The target was the SprT-like domain-containing protein from Candidatus Giovannonibacteria.

Target sequence: MSGDRLLDDMFKVLVEVLRKEIRAIYLKKDLRYPDKYRRALDGLLIEDDAAIYLNKPKHGSEHPLILSSLIHELLHRALGRSSEWEIRSLEKSLFDRRTGFTNEQKRYFAKYIPKHTVKYGPNLDMKGSK

Starting minibinder sequence: MSEKTEQIRLAMLIRTIPYDLEELIEEEADLEELLKAFKNFKKIVKEGKKVVISEEDKEFILKQAKEYGLDYEEIKKVLEEN

The predicted pose of the binder on its target:
Amino acid sequence: MSGDRLLDDMFKVLVEVLRKEIRAIYLKKDLRYPDKYRRALDGLLIEDDAAIYLNKPKHGSEHPLILSSLIHELLHRALGRSSEWEIRSLEKSLFDRRTGFTNEQKRYFAKYIPKHTVKYGPNLDMKGSK
Amino acid sequence: MSEKTEQIRLAMLIRTIPYDLEELIEEEADLEELLKAFKNFKKIVKEGKKVVISEEDKEFILKQAKEYGLDYEEIKKVLEEN
Repeated sequence: MSGDRLLDDMFKVLVEVLRKEIRAIYLKKDLRYPDKYRRALDGLLIEDDAAIYLNKPKHGSEHPLILSSLIHELLHRALGRSSEWEIRSLEKSLFDRRTGFTNEQKRYFAKYIPKHTVKYGPNLDMKGSK
Repeated sequence: MSEKTEQIRLAMLIRTIPYDLEELIEEEADLEELLKAFKNFKKIVKEGKKVVISEEDKEFILKQAKEYGLDYEEIKKVLEEN
């Protein structure tokens, strides 16, 4: 059962980062990079603020996608030497129905997703940030 | 990042390799995508020399590398060092 222990170890790593290192989690409509291209994003970690912004999809029951985006940003914070390819591989593995986190483990993280969007944050007043 | 967290990272990445490969095959990934994946598998296995990989998983990875002509000799060398 070493595989189950490994998942529990990863869970503890991500919980520790979430509880001890992240100061805020925000939900935003139409989340974009705060720079010149304004590309759409599923999530964004602002390291200086220790804040995670999550994109709210326009349609319905996209909560699993928001949760996956939260885990993606936590993985980046926790495993900072990992490439984007490696983070995506880990994220996918953690959400695999056969081998990933339990529903209880997923519910733990889901409690941290805000219920309401914010109008303020990195996209607000971008004119003054330059 | 602590040494303990790095060991968890590498163990998770290595454990995921056979599942990533299985999925790529099932989804009929093109050659470019397979080349990219095997480049990453090689890097991960090199970094995670202390993490045990089952002989069954090694054989699966090698079989697919040979079938698709993807860095077979280098991947074989890296897996033999594990």

All structures and effects on binding described here were predicted computationally, and none was measured.

## Variant 1

The first variant combined I8T, A11D and E22D in helix 1 of the binder. Originally, I8 lay against target D9 and M10, A11 touched target L6, and E22 formed a salt bridge with target R98. The replacements were predicted to make the design bind far worse, so the starting sequence remained the current lead. T8 and D11 kept the same partners, but the bridge disappeared, as did the packing of binder Y19 against target T99. Placing a carboxylate against a leucine may have added to the cost.

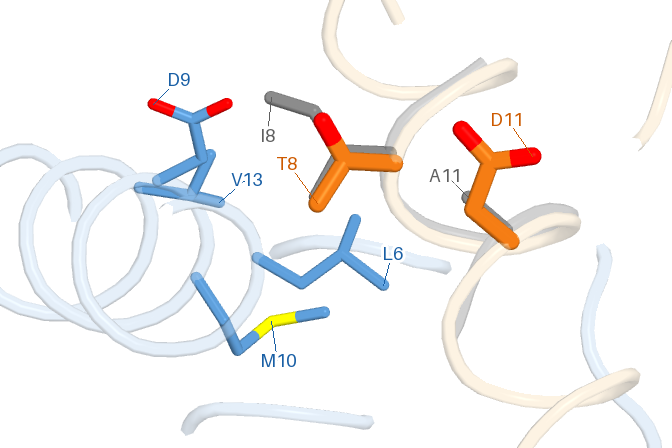
I8T and A11D beside target L6, D9, M10 and V13, with old side chains in gray, new ones in orange and target residues in blue. Dashes in these pictures mark polar contacts in a single prediction; the text counts only contacts that most of the models share.

## Variant 2

Next came R9K, M12D and I44W. Binder R9 had packed against target L79, hydrogen-bonded to S82 and paired with E86. Binder M12 had rested on target L6, L7 and M10, while I44, in helix 2, only grazed target W85 and E86. The model suggested much lower affinity than for the current lead. No reliable complex emerged, although burying an aspartate among hydrophobic residues was a plausible cause.

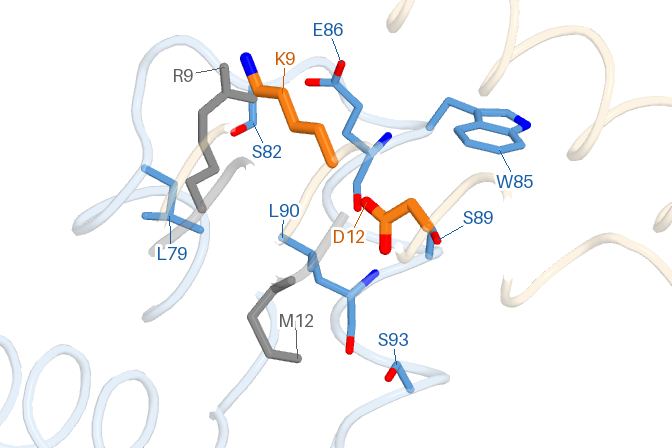
M12D and R9K, laid onto the earlier design's pose, with target residues including L79, S82, E86 and L90.

## Variant 3

K43T altered a helix 2 lysine that formed a salt bridge with target E86. The predicted result was far poorer binding. T43 made no lasting contact with the target, suggesting that the long, positively charged side chain mattered. The lysine may also have offset repulsion between target E86 and the nearby binder E47.

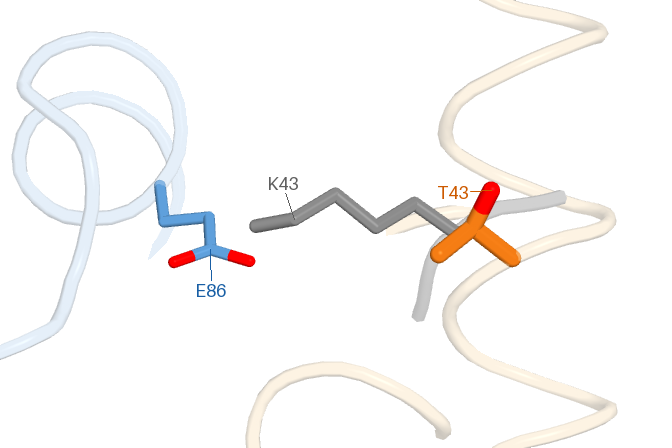
K43T with target E86.

## Variant 4

This variant carried L13I, R15A and K43L. In the current lead, L13 lay against target E86 and L90, R15 touched target L6, and K43 paired with target E86. For predicted binding, the combination was strongly detrimental. The binder could not be placed with confidence. Losing the charge at position 43 probably contributed, as in variant 3, but the three effects could not be separated.

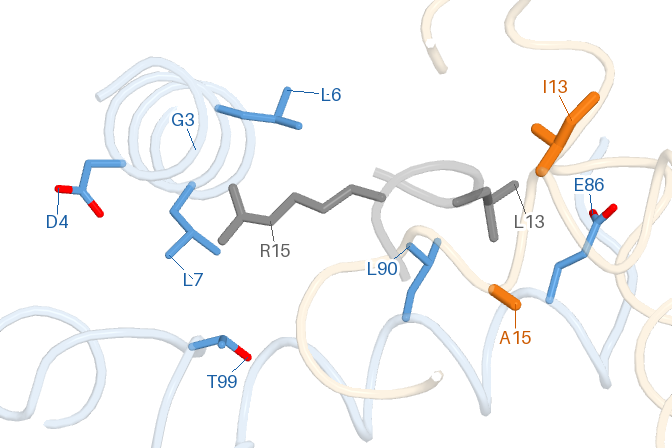
R15A and L13I, superimposed on the earlier design's pose, with target residues including D4, L6, E86 and L90.

## Variant 5

M1L, R9F and M12L were introduced together. The binder's N-terminal M1 had touched target L79 and R81, R9 had engaged target L79, S82 and E86, and M12 had covered target L6, L7 and M10. The variant was expected to bind far worse than the current lead. Its orientation on the target was uncertain, perhaps because phenylalanine could supply neither the hydrogen bond nor the salt bridge of arginine.

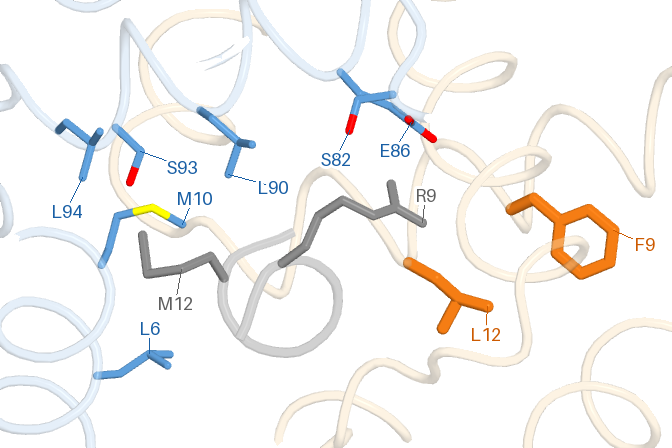
M12L and R9F, laid onto the earlier design's pose, with target residues including L6, M10, S82 and E86.

## Variant 6

T16S was combined with A37L and I44L. Binder T16, in helix 1, had packed against and hydrogen-bonded to target S93. In helix 2, A37 had brushed target W85, and I44 target W85 and E86. The model indicated lower affinity than before. S16 bonded to target S89 instead, L37 had no stable contact, and L44 only grazed target E86. Binder E22, F41 and K43 lost their respective contacts with target R98, W85 and E86, suggesting that the interface had shifted.

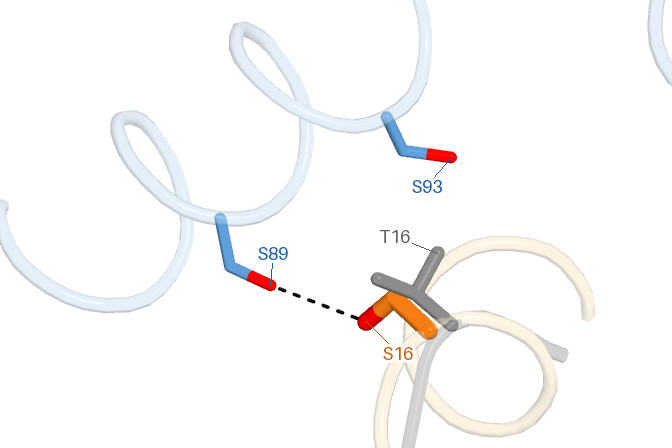
T16S with target S89 and S93.

## Variant 7

The replacements here were I8N, D20Y and K43Q. Binder I8 had contacted target D9 and M10, D20 in helix 1 had hydrogen-bonded to target S89, and K43 had paired with target E86. Overall, predicted binding was much poorer. No dependable pose was obtained. Removing the lysine was again a likely factor, possibly compounded by lost hydrophobic packing at position 8 and added bulk at position 20.

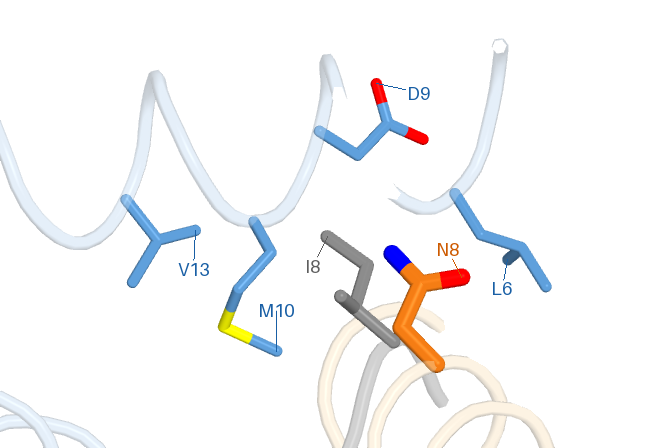
I8N with target L6, D9, M10 and V13.

## Variant 8

L35K changed a helix 2 residue that had no persistent contact with the target. For predicted binding, the replacement was beneficial, and this variant became the current lead. K35 made no steady contact either, so direct interactions did not explain the gain. One possibility was that extra positive charge suited a binder rich in acidic residues.

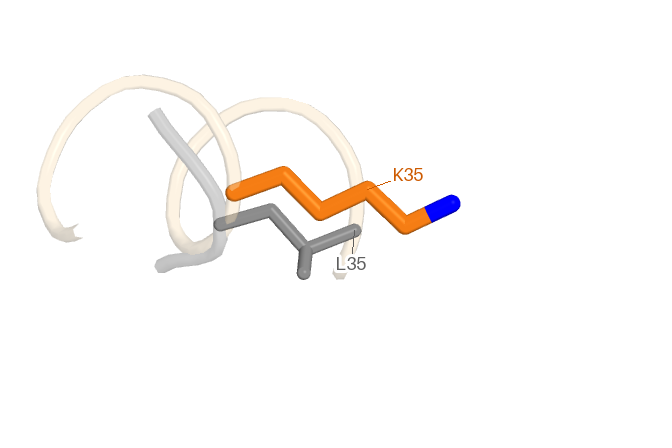
L35K, with no target residue close enough to be drawn.

## Variant 9

Q7L was made on the L35K background, at a helix 1 position that also lacked a stable target contact. It was predicted to make the design bind worse and was not retained. The new leucine likewise found no partner on the target, leaving the decline unexplained by contacts.

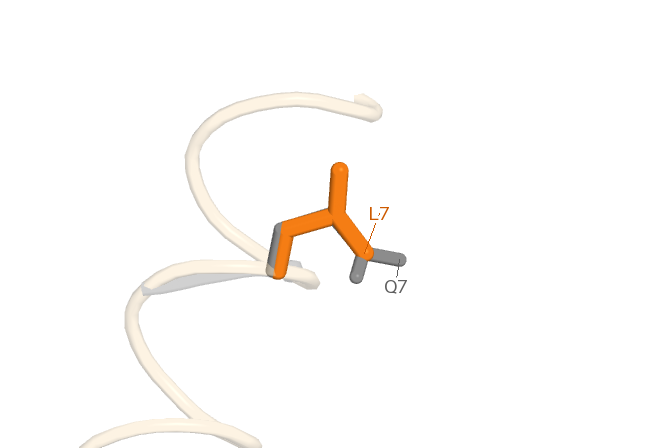
Q7L, with no target residue near enough to be shown.

## Variant 10

This variant combined L13I, R15K and I44M. In the current lead, L13 rested on target E86 and L90, and I44 lightly touched target W85 and E86. Binder R15 lay against target L6 and now also formed a salt bridge with target D4. Modelling left affinity far lower than before, and the complex was poorly defined. Because each replacement preserved charge or hydrophobic character, side-chain shape probably mattered at one or more of these sites.

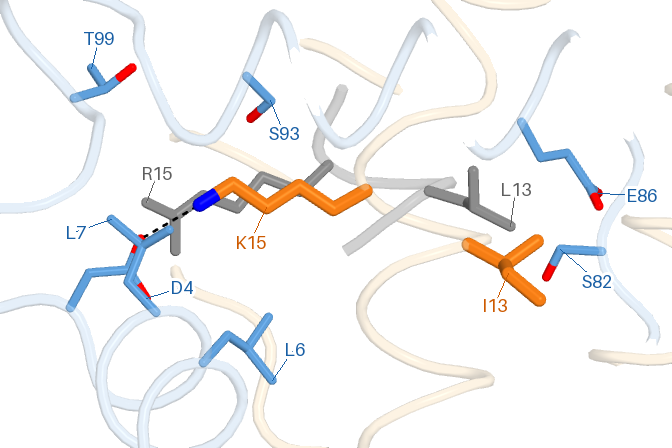
R15K and L13I with target residues including D4, L6, L7 and E86.

## Variant 11

E6Y, R15S and E23K all lay in helix 1. Binder E6 had grazed target R81, R15 had engaged target D4 and L6, and E23 had packed against target K92 in a salt bridge. The net prediction was far poorer binding, with no trustworthy pose. Serine was presumably unable to replace the arginine's contacts, while K23 would have faced another positive charge.

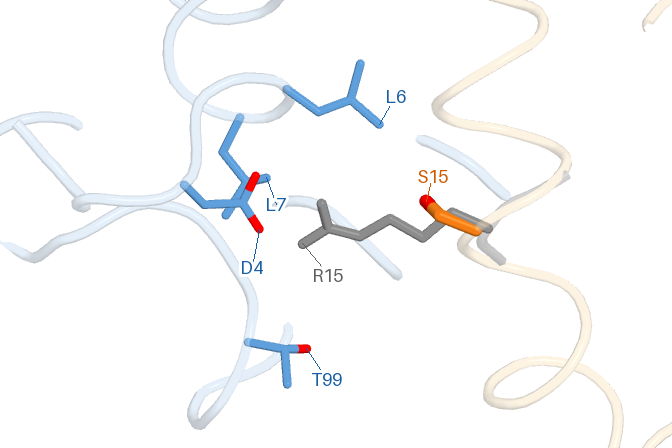
R15S with target D4, L6, L7 and T99.

## Variant 12

R9V, L13K and K36D followed. Binder R9 had contacted target L79, S82 and E86, L13 had touched target E86 and L90, and K36 in helix 2 had lain against target W85. For computed binding, the set was highly detrimental. The new contacts could not be established, but valine lacked the arginine's polar group, and lysine may have been ill suited to the surface of target L90.

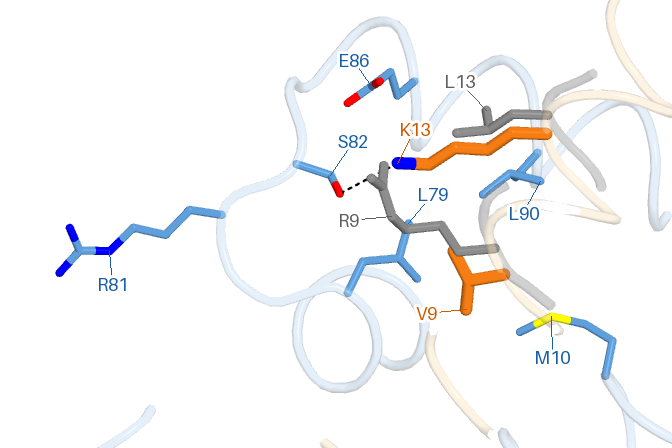
L13K and R9V with target residues including L79, S82, E86 and L90.

## Variant 13

A37I enlarged a helix 2 alanine that made only marginal contact with target W85. The design was predicted to bind far worse than the current lead. I37 did pack against the tryptophan, but binder K36 and F41 no longer did, and the hydrogen bond from binder T16 moved from target S93 to S89. The larger side chain seemed to displace its neighbours, consistent with the similar rearrangement in variant 6, which included A37L.

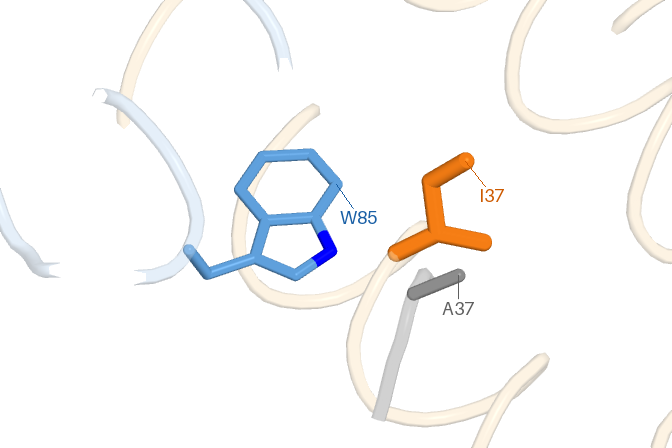
A37I with target W85.

## Variant 14

L13F placed an aromatic ring where the binder's leucine had met target E86 and L90. The model suggested a large fall in affinity and gave no reliable arrangement of the complex. Since phenylalanine is also hydrophobic, the likely difficulty was the size and rigidity of its ring.

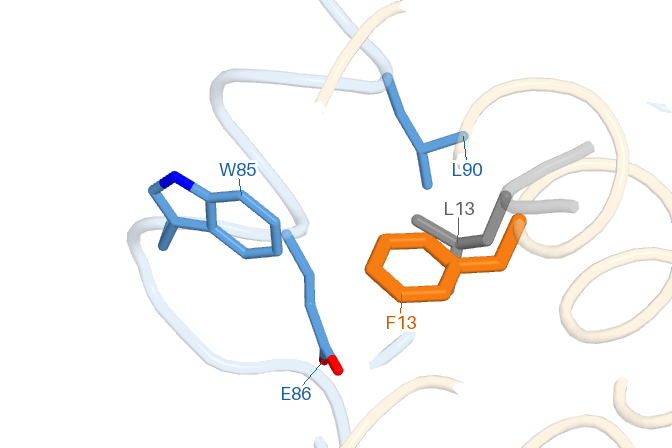
L13F with target W85, E86 and L90.

## Variant 15

T16A was introduced with V52K and S54K. Binder T16 had packed against and hydrogen-bonded to target S93, whereas V52 and S54 lay in a loop without lasting target contacts. The predicted result was improved binding, and all three were carried into the current lead. A16 only brushed target S89 and S93, and neither lysine gained a steady partner. The contacts therefore did not account for the improvement. The added positive charge recalled L35K, but no single replacement could be credited.

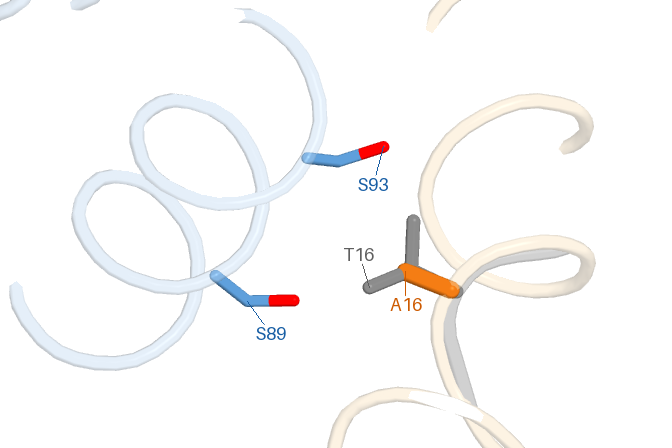
T16A with target S89 and S93.

## Variant 16

R9N altered the helix 1 arginine that still packed against target L79, hydrogen-bonded to S82 and paired with E86. For predicted binding, it was severely detrimental, and the binder could no longer be positioned reliably. Asparagine, short and neutral, probably could not span these partners. This single replacement supported a role for position 9 in the outcomes of variants 2, 5 and 12.

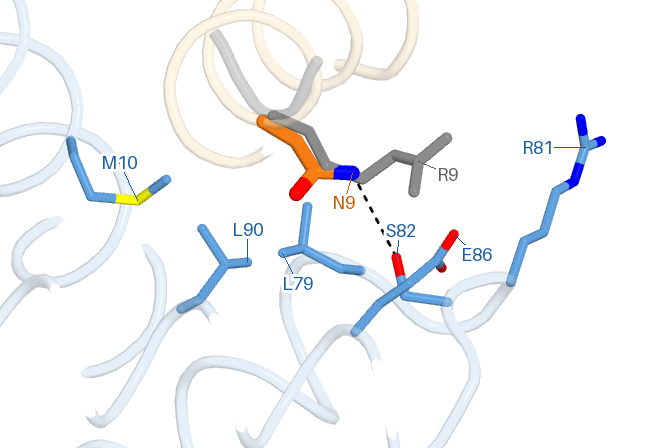
R9N with target residues including L79, S82 and E86.

## The resulting design

The best design was variant 15, which carried T16A, L35K, V52K and S54K. It was predicted to bind far better than the starting design, and its interface was modelled with confidence.

Final sequence: MSEKTEQIRLAMLIRAIPYDLEELIEEEADLEELKKAFKNFKKIVKEGKKVKIKEEDKEFILKQAKEYGLDYEEIKKVLEEN

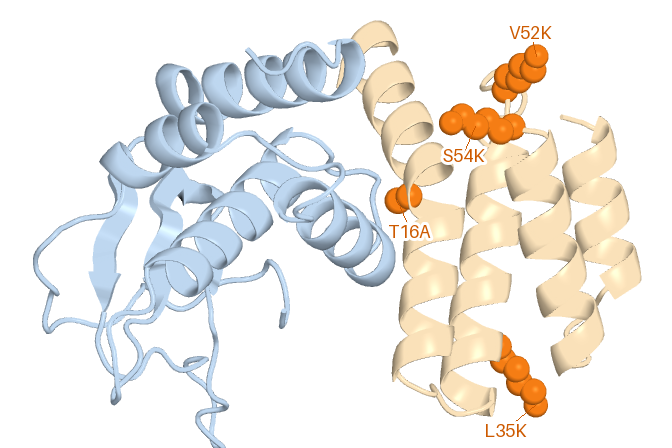
The whole final complex, with the target in pale blue, the binder in pale orange and side chains that differ from the start as orange spheres.

The predictions favoured a binder whose first helix covered the target's hydrophobic residues, with I8, A11 and M12 over the patch formed by target L6, L7 and M10, and M12 and L13 against target L90. Single replacements gave the clearest support to leucine over phenylalanine at position 13, and to long, positively charged R9 and K43 beside target E86. They also favoured a small residue at position 37, which apparently left room for binder K36, N40 and F41 around target W85.

Polar contacts completed the modelled interface, joining binder E6, R15, D20 and E23 to target R81, D4, S89 and K92, respectively. These positions, like 8, 11 and 12, were changed only in combinations, so their individual importance was less certain. The hydrogen bond from binder T16 was dispensable, at least alongside the new loop lysines.

On balance, the predictions argued against removing the positive charges near target E86, adding bulk at binder positions 13 or 37 and, more tentatively, introducing charges against the hydrophobic patch. They favoured preserving that core while placing lysines outside the contact surface, a feature of both improvements whose mechanism remained unresolved.